# Designing a nanobody against a PaaI family thioesterase

The target is a PaaI family thioesterase from Alloalcanivorax: MGQFDRIAEMMTPPFLRLLGVETVSIESGRVVSRLPVREALHQQNGYVHAGAVGTLADHTAGAAAGTLLDDAHMPLTAEYKVNMLRPALGVALVCEATVLKAGRALTVAESEVFAEDEQGQRKLIAKATVTLAIVPVR

The starting nanobody, numbered sequentially rather than by an antibody scheme, is: DVQLVESGGGVVQPGGSLRLSCVASGYTIKYGVFGWYRQAPGKEREKVAHILVSDSTEYADSAKGRFTISRDESKNTVYLQMNSLRPEDTAAYYCRAVNFFLRAFYWGQGTLVTVSS

Modelled complex:
Amino acid sequence: MGQFDRIAEMMTPPFLRLLGVETVSIESGRVVSRLPVREALHQQNGYVHAGAVGTLADHTAGAAAGTLLDDAHMPLTAEYKVNMLRPALGVALVCEATVLKAGRALTVAESEVFAEDEQGQRKLIAKATVTLAIVPVR
Amino acid sequence: DVQLVESGGGVVQPGGSLRLSCVASGYTIKYGVFGWYRQAPGKEREKVAHILVSDSTEYADSAKGRFTISRDESKNTVYLQMNSLRPEDTAAYYCRAVNFFLRAFYWGQGTLVTVSS
């Protein structure tokens, strides 16, 4: 409960935990996640690997979709497209996801991924559109 | 490990009230999605109410106007307030939680409500 009743302690799947993804905030239809950068996440040129960027964007969007669902449904990613806009250089990545449209069968969400520098300044480095299928939970 | 423990069931006369509690451990209810279900003997389990992350609520037709689902974050507890109880409300009542990040769901063991004269 105390200092560790943070969102992340109950909401990080194993792969996201391996990457080090933290959940910053949750609101209905909107989630913010953060990924502290470390060497293991780099690709050969010292940028954060595109796979980590994509995983962060997909995860955060799925979480945002999930905030709109009842206890009988869950979101499953059907597809996502990520546009890499700038090199992923910084001390952390921050992803802000917002639901654009919540339909009965499909939800569309958008993730914006920012790189944060040592001074806390942020640059948009990727943007994703994520389509989530809404399926029953047994 | 996540556990949901219901309490507050019992025997009550028609027209009476009960408040069911579902205490969660290993799971913070602040960001969760919860439901209350019931199962009468010989019948299938049915949803009675749910509460979303936004605190928006919905109820089965049989419960509307009589039952209220709510949460108390300070006690990590979800409630079902049941008013104007009828014999048809006699059932085992179960709390359900879904963690949509982990795609995991949890059931409590249930609490018995009996409405009889």

Every structure and binding effect described here is a computer prediction, not a measurement.

## 1. R96N

The binder's R96, in CDR3, hydrogen bonds to the backbone of target residues V137 and R138. Does R96N improve predicted binding?

No, it makes predicted binding much worse, and the complex cannot be modelled reliably. Asparagine can donate hydrogen bonds, but it probably lacks the reach to replace arginine here. It also removes a positive charge near the target's acidic D71.

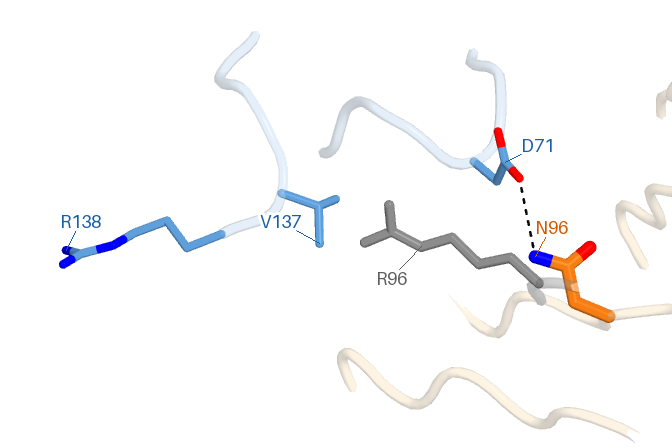
R96N near target residues D71, V137 and R138, with the old side chain in gray, the new one in orange and the target's residues in blue. Dashes in these pictures mark polar contacts in a single prediction; some don't hold up in repeat predictions, and the text doesn't count them.

## 2. G35Y

The binder's G35, in CDR1, only grazes the target's D71. Does G35Y make a better or a worse binder?

A far worse one, by prediction, with no dependable binding arrangement. Glycine has no side chain, and the space it leaves may be what lets the target's D70–D71 loop come close. A tyrosine ring could crowd that loop or the binder's own neighboring residues.

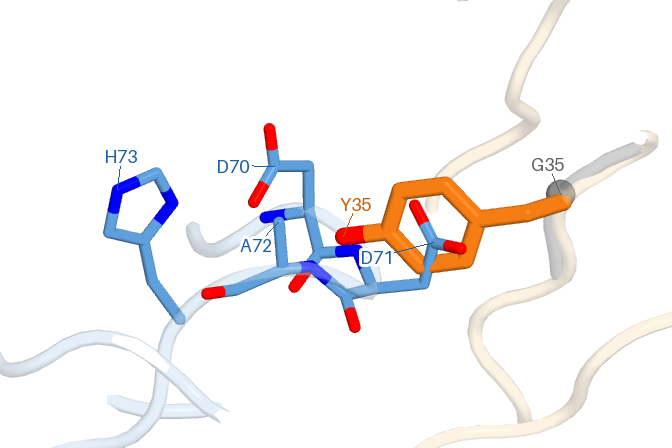
G35Y laid onto the parent's pose, beside target residues D70, D71, A72 and H73.

## 3. R96S

The parent sequence still has R96, with its hydrogen bonds to the target backbone at V137 and R138. True or false: R96S would outperform the parent in predicted binding.

False, it would underperform by a wide margin, and where it would sit on the target is unclear. Serine is even shorter than asparagine and is also uncharged. Together, the two results suggest that this position needs length, positive charge or both.

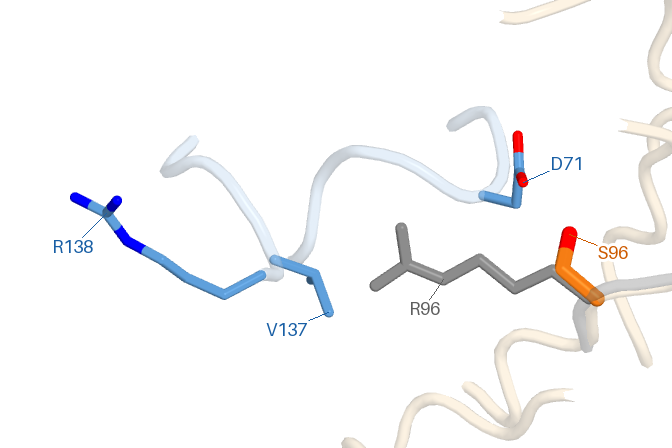
R96S laid onto the parent's pose, near target residues D71, V137 and R138.

## 4. V33A/L52R/F100R

The binder's V33 in CDR1 rests against the target's D70 and D71, and L52 in CDR2 meets D70. In CDR3, F100 lies across the target helix at A63, G66 and T67. Can I order V33A/L52R/F100R without worrying about losing binding?

No, predicted binding drops sharply, and no convincing complex emerges. Arginines might seem suited to a target with exposed aspartates, but F100R puts a charge against an uncharged stretch of helix, while V33A trims a contacting side chain. Any of the three mutations could be responsible.

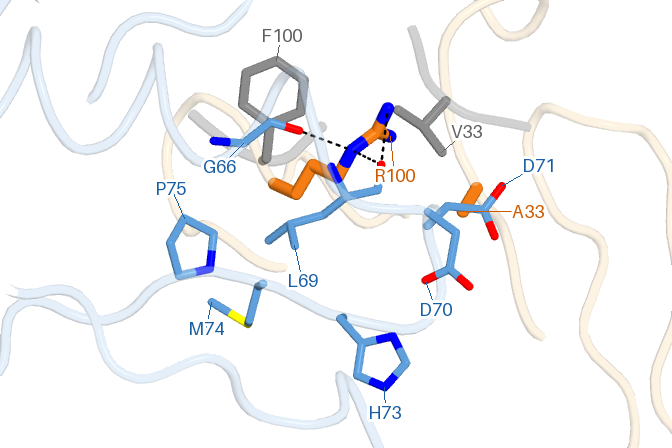
F100R and V33A with target residues G66, L69, D70, D71, H73, M74 and P75.

## 5. Y31V/H50F/N99I

The binder's Y31 in CDR1 covers the target's hydrophobic I7, M11 and I26. H50 in CDR2 touches target D70, and N99 in CDR3 hydrogen bonds to the backbone of target M10. Does Y31V/H50F/N99I improve predicted binding?

No, it makes predicted binding far worse, leaving the binder's placement uncertain. Valine offers much less surface than tyrosine, phenylalanine sets a nonpolar ring beside an aspartate, and isoleucine's side chain cannot hydrogen bond. Each is a plausible cost, and this design cannot separate them.

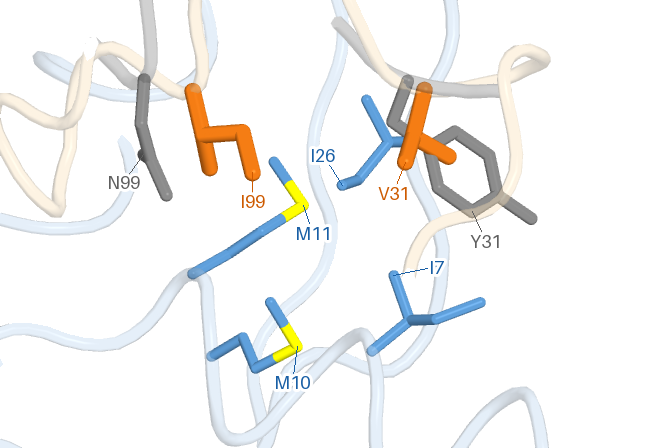
Y31V and N99I with target residues I7, M10, M11 and I26.

## 6. L52Y

The binder's L52 leans against the target's D70. Would L52Y turn this into a better or a worse binder?

A much worse binder, in the prediction, and one without a trustworthy position on the target. Tyrosine could in principle hydrogen bond to the aspartate, but its long, rigid side chain probably fits poorly beside this loop.

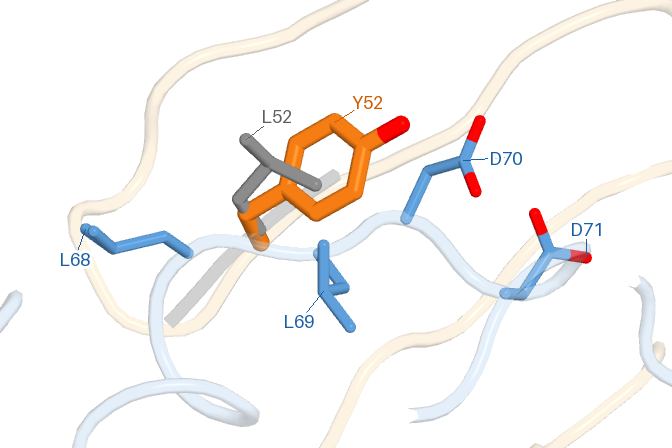
L52Y laid onto the parent's pose, beside target residues L68, L69, D70 and D71.

## 7. V33P/L52I/F101L

The binder's V33 contacts target D70 and D71, and L52 contacts D70. F101, in CDR3, sits among the target's M11, I26, H59 and A63. True or false: V33P/L52I/F101L would beat the parent sequence in predicted binding.

True, and by a large margin, so it becomes the new parent sequence. P33 and I52 keep their predecessors' contacts. L101 retains H59 and A63 but trades M11 and I26 for M10 and T23. Nearby, the binder's Y31 switches from target M11 to M10, N99 gains a hydrogen bond to the M11 backbone, and F100 reaches I26.

The smaller, more flexible leucine may let CDR3 settle into this largely hydrophobic patch, and proline may stiffen CDR1. Because the mutations arrive together, none can take the credit alone.

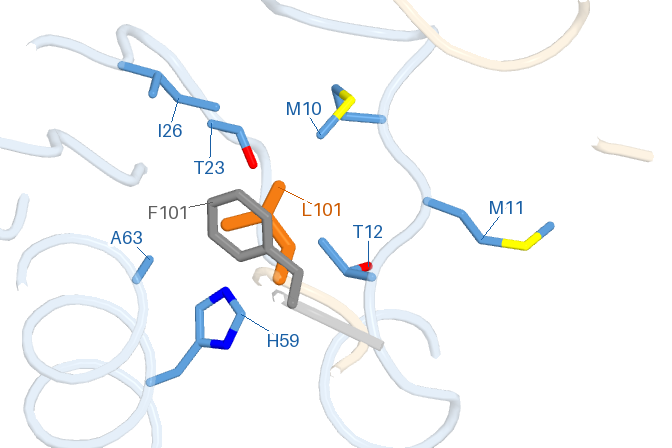
F101L with target residues M10, M11, T12, T23, I26, H59 and A63.

## 8. F100L

In the new parent, the binder's F100 touches target I26, A63, G66 and T67. Can I order F100L without risking a loss of binding?

Yes, binding is predicted to improve, and F100L joins the parent sequence. L100 keeps A63 and T67 while giving up I26 and G66. Its neighbor L101 takes over I26 and releases A63, and the binder's R96 now contacts target D71 and hydrogen bonds to its backbone.

Leucine stays hydrophobic with less bulk, which may let the whole loop seat better. A residue can touch less of the target and still improve the modelled interface.

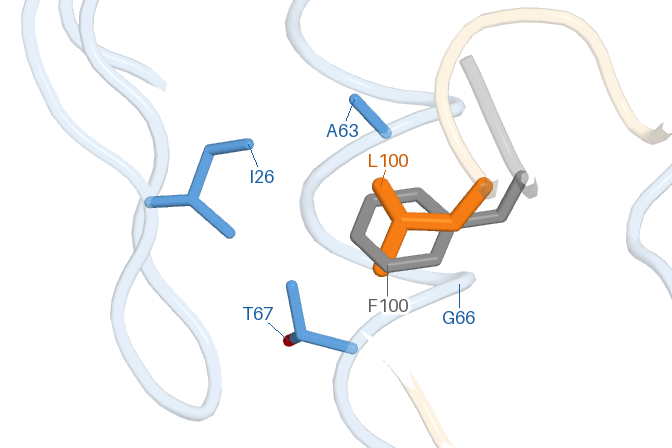
F100L with target residues I26, A63, G66 and T67.

## 9. I29V/Y31W/F34W

Within the binder's CDR1, I29 makes no consistent target contact, Y31 lies against target I7, M10 and I26, and F34 just brushes D71. Does I29V/Y31W/F34W strengthen predicted binding?

No, it weakens it greatly. V29 and W34 add no contacts, and W31 keeps only I26. The binder's Y27 slips from target M10 to M11, L101 loses M10, and N99 loses its hydrogen bond to M11. R96 gains a hydrogen bond to the target's R138 backbone.

Tryptophan may fit the patch around M10 less well than tyrosine, although the other two mutations could also reshape the loop.

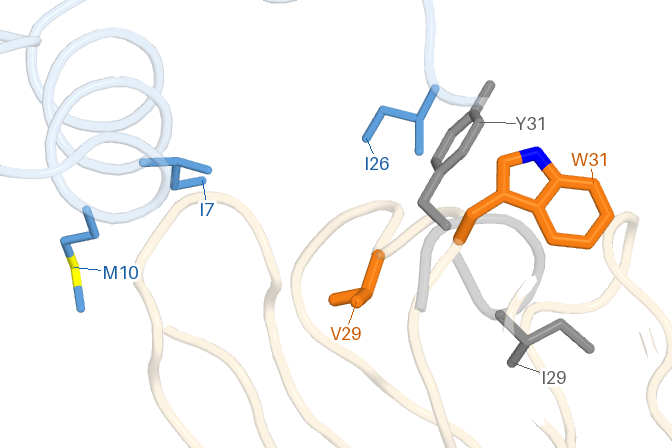
Y31W and I29V with target residues I7, M10 and I26.

## 10. R103W

The binder's R103, in CDR3, touches the target's P75 and hydrogen bonds to its backbone. Is R103W a better or a worse binder?

It is predicted to be far worse. W103 contacts target G66, M74 and P75, but the hydrogen bond is gone. Elsewhere, the binder's I52 picks up target L69 and Y27 loses M10. An exposed backbone carbonyl suits arginine's flexible, hydrogen-donating side chain, and the added nonpolar contact apparently cannot replace that pairing.

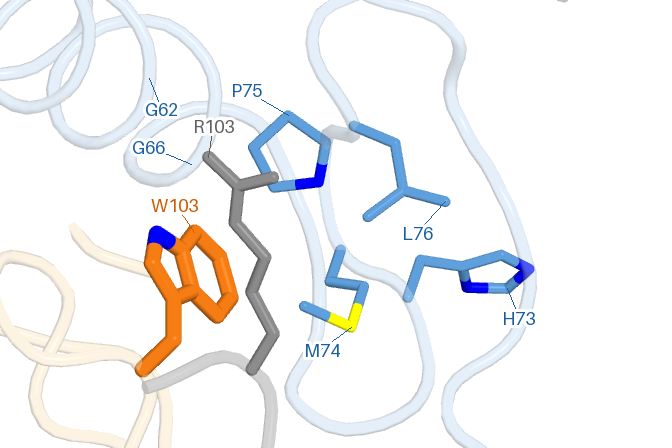
R103W with target residues G62, G66, H73, M74, P75 and L76.

## 11. Y31L

The binder's Y31 spans target I7, M10 and I26. True or false: Y31L would outperform the parent sequence in predicted binding.

False, it would underperform. L31 exchanges all of those contacts for M11. The binder's Y27 also moves from M10 to M11, N99 gains contact with M11, and L101 loses M10 and T12.

Leucine is hydrophobic enough for this patch but probably too short to span it. Since the designs carrying valine and tryptophan also fare worse, tyrosine's particular shape seems to matter, though only leucine is tested alone.

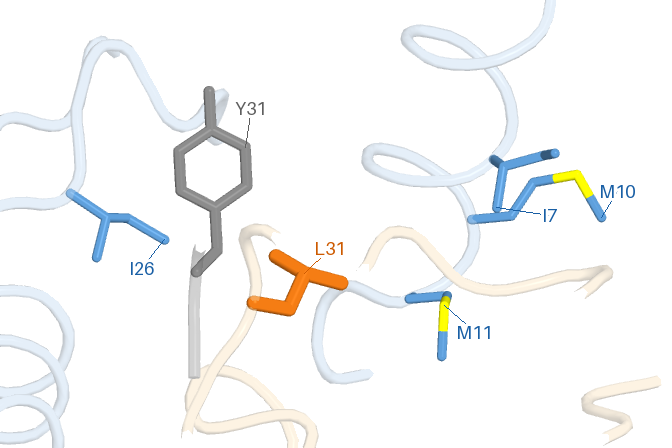
Y31L with target residues I7, M10, M11 and I26.

## 12. T28K/P33L/S54A

The binder's T28 in CDR1 and S54 in CDR2 make only glancing contact with target M10 and S28, respectively, while P33 sits against D70 and D71. Can I order T28K/P33L/S54A and expect to keep binding?

No, predicted binding falls steeply, and no reliable complex forms in the model. P33L is a natural suspect because it adds bulk and removes backbone rigidity at a direct contact. The two peripheral mutations cannot be ruled out.

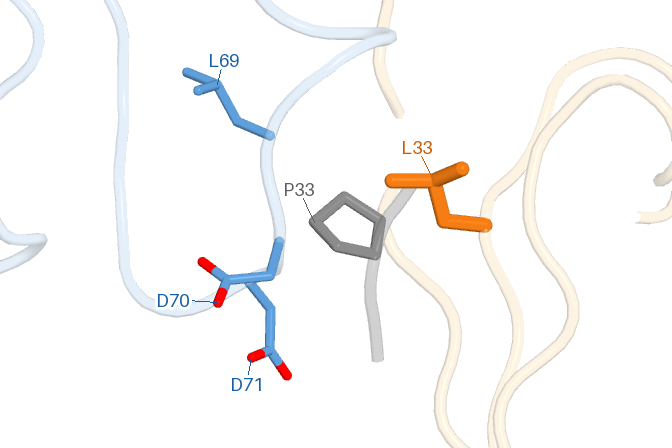
P33L beside target residues L69, D70 and D71.

## 13. R96N/L102F/R103Q

In the binder's CDR3, R96 now forms a salt bridge and a backbone hydrogen bond with target D71. L102 lies along target M11, T12 and P13, and R103 hydrogen bonds to the P75 backbone. Does R96N/L102F/R103Q improve predicted binding?

No, it makes it much worse, with no clear docking position. Replacing both arginines removes the salt bridge and shortens two hydrogen bond donors. R96N is already costly alone in the starting sequence, so this result says little about L102F or R103Q.

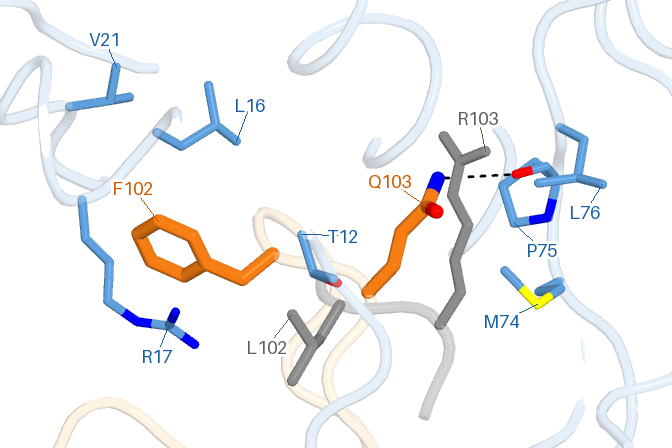
L102F and R103Q with target residues T12, L16, R17, V21, M74, P75 and L76.

## 14. G35L

The binder's G35 still makes only the faintest contact with target D71. Does G35L give a better or a worse binder?

The prediction is a far worse binder. L35 does press against D71, but the nanobody shifts on the target. Its P33 loses D71, and Y27 and Y31 both lose M10, while L100 gains G66. As with tyrosine, adding a side chain here seems to fill space that the interface needs left open.

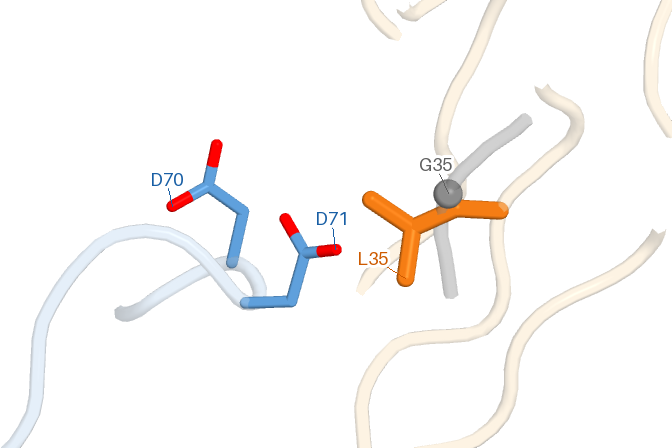
G35L beside target residues D70 and D71.

## 15. P33K/G35P/N99K

The binder's P33 contacts target D70 and D71, and G35 skims D71. N99 touches target M10 and hydrogen bonds to the M11 backbone. True or false: P33K/G35P/N99K would outdo the parent sequence in predicted binding.

False, it would fall far behind, and its binding arrangement is unresolved. Lysine could complement the aspartates, but it is much longer than either residue it replaces. Proline at 35 takes up space and may distort the binder's backbone. The individual effects remain unknown.

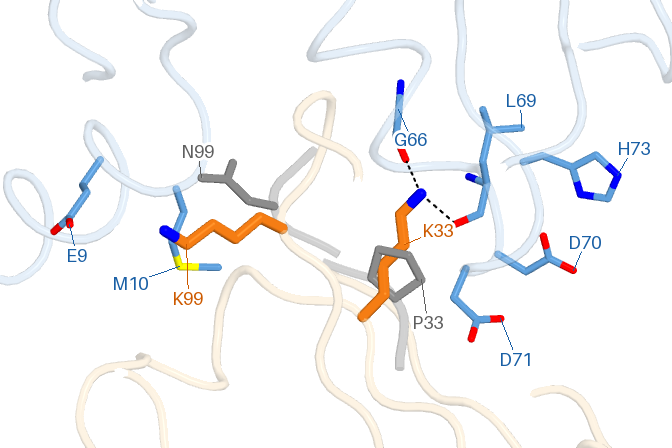
P33K and N99K with target residues E9, M10, G66, L69, D70, D71 and H73.

## 16. I52T

The binder's I52 rests on target D70. Can I order I52T without worrying about weaker binding?

No, binding is expected to drop substantially. T52 loses D70 and only grazes L69. The binder's V53 loses target S28, Y27 loses M10, and R96 sits less closely against D71.

Threonine is branched like isoleucine, but smaller and polar. With tyrosine also faring poorly, this position appears to prefer a medium-sized aliphatic side chain, even next to an aspartate.

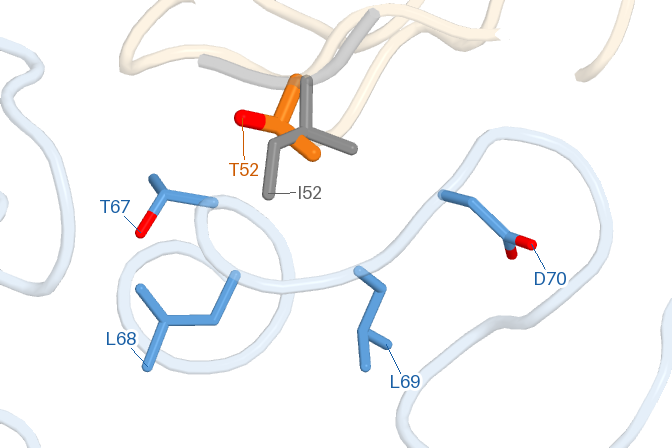
I52T with target residues T67, L68, L69 and D70.

## What this target wants

The best design is design 8, which carries V33P/L52I/F100L/F101L. It is predicted to bind far better than the starting nanobody, with a confidently modelled interface.

Its sequence is: DVQLVESGGGVVQPGGSLRLSCVASGYTIKYGPFGWYRQAPGKEREKVAHIIVSDSTEYADSAKGRFTISRDESKNTVYLQMNSLRPEDTAAYYCRAVNLLLRAFYWGQGTLVTVSS

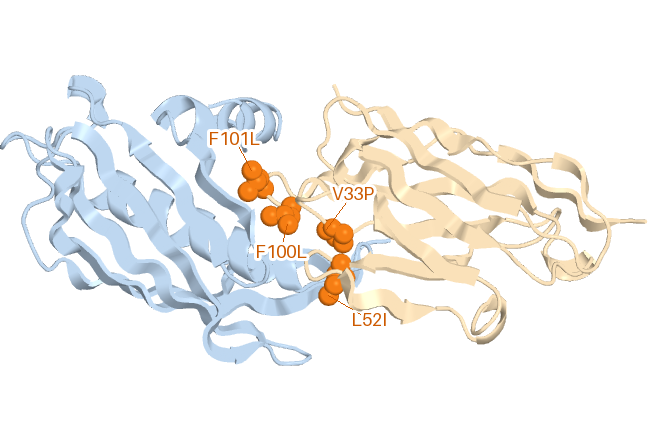
The final complex, with the target in pale blue, the binder in pale orange and the side chains that differ from the start as orange spheres.

On the target's largely hydrophobic surface, from I7 and M10–P13 across T23 and I26 to A63 and T67, the predictions favor a fitted nonpolar cover. The binder supplies Y27, Y31 and leucines at 100, 101 and 102, while N99 hydrogen bonds to the target's M11 backbone. Leucine is preferred to phenylalanine at 100, and tyrosine to leucine at 31.

Around the target's acidic D70 and D71, the predictions favor a long, positively charged R96, compact nonpolar residues such as P33 and I52, and glycine at 35. The binder's framework residues K47 and Y37 add salt bridges and a hydrogen bond in the model, though neither is varied here. At binder position 103, arginine's hydrogen bond to the target's P75 backbone appears worth more than an aromatic ring's extra contact.

The predictions argue against shortening R96, adding bulk at 35, placing a large aromatic or a small polar residue at 52, or putting tryptophan at 103. They favor keeping the existing polar anchors and adjusting the hydrophobic side chains for fit rather than for size.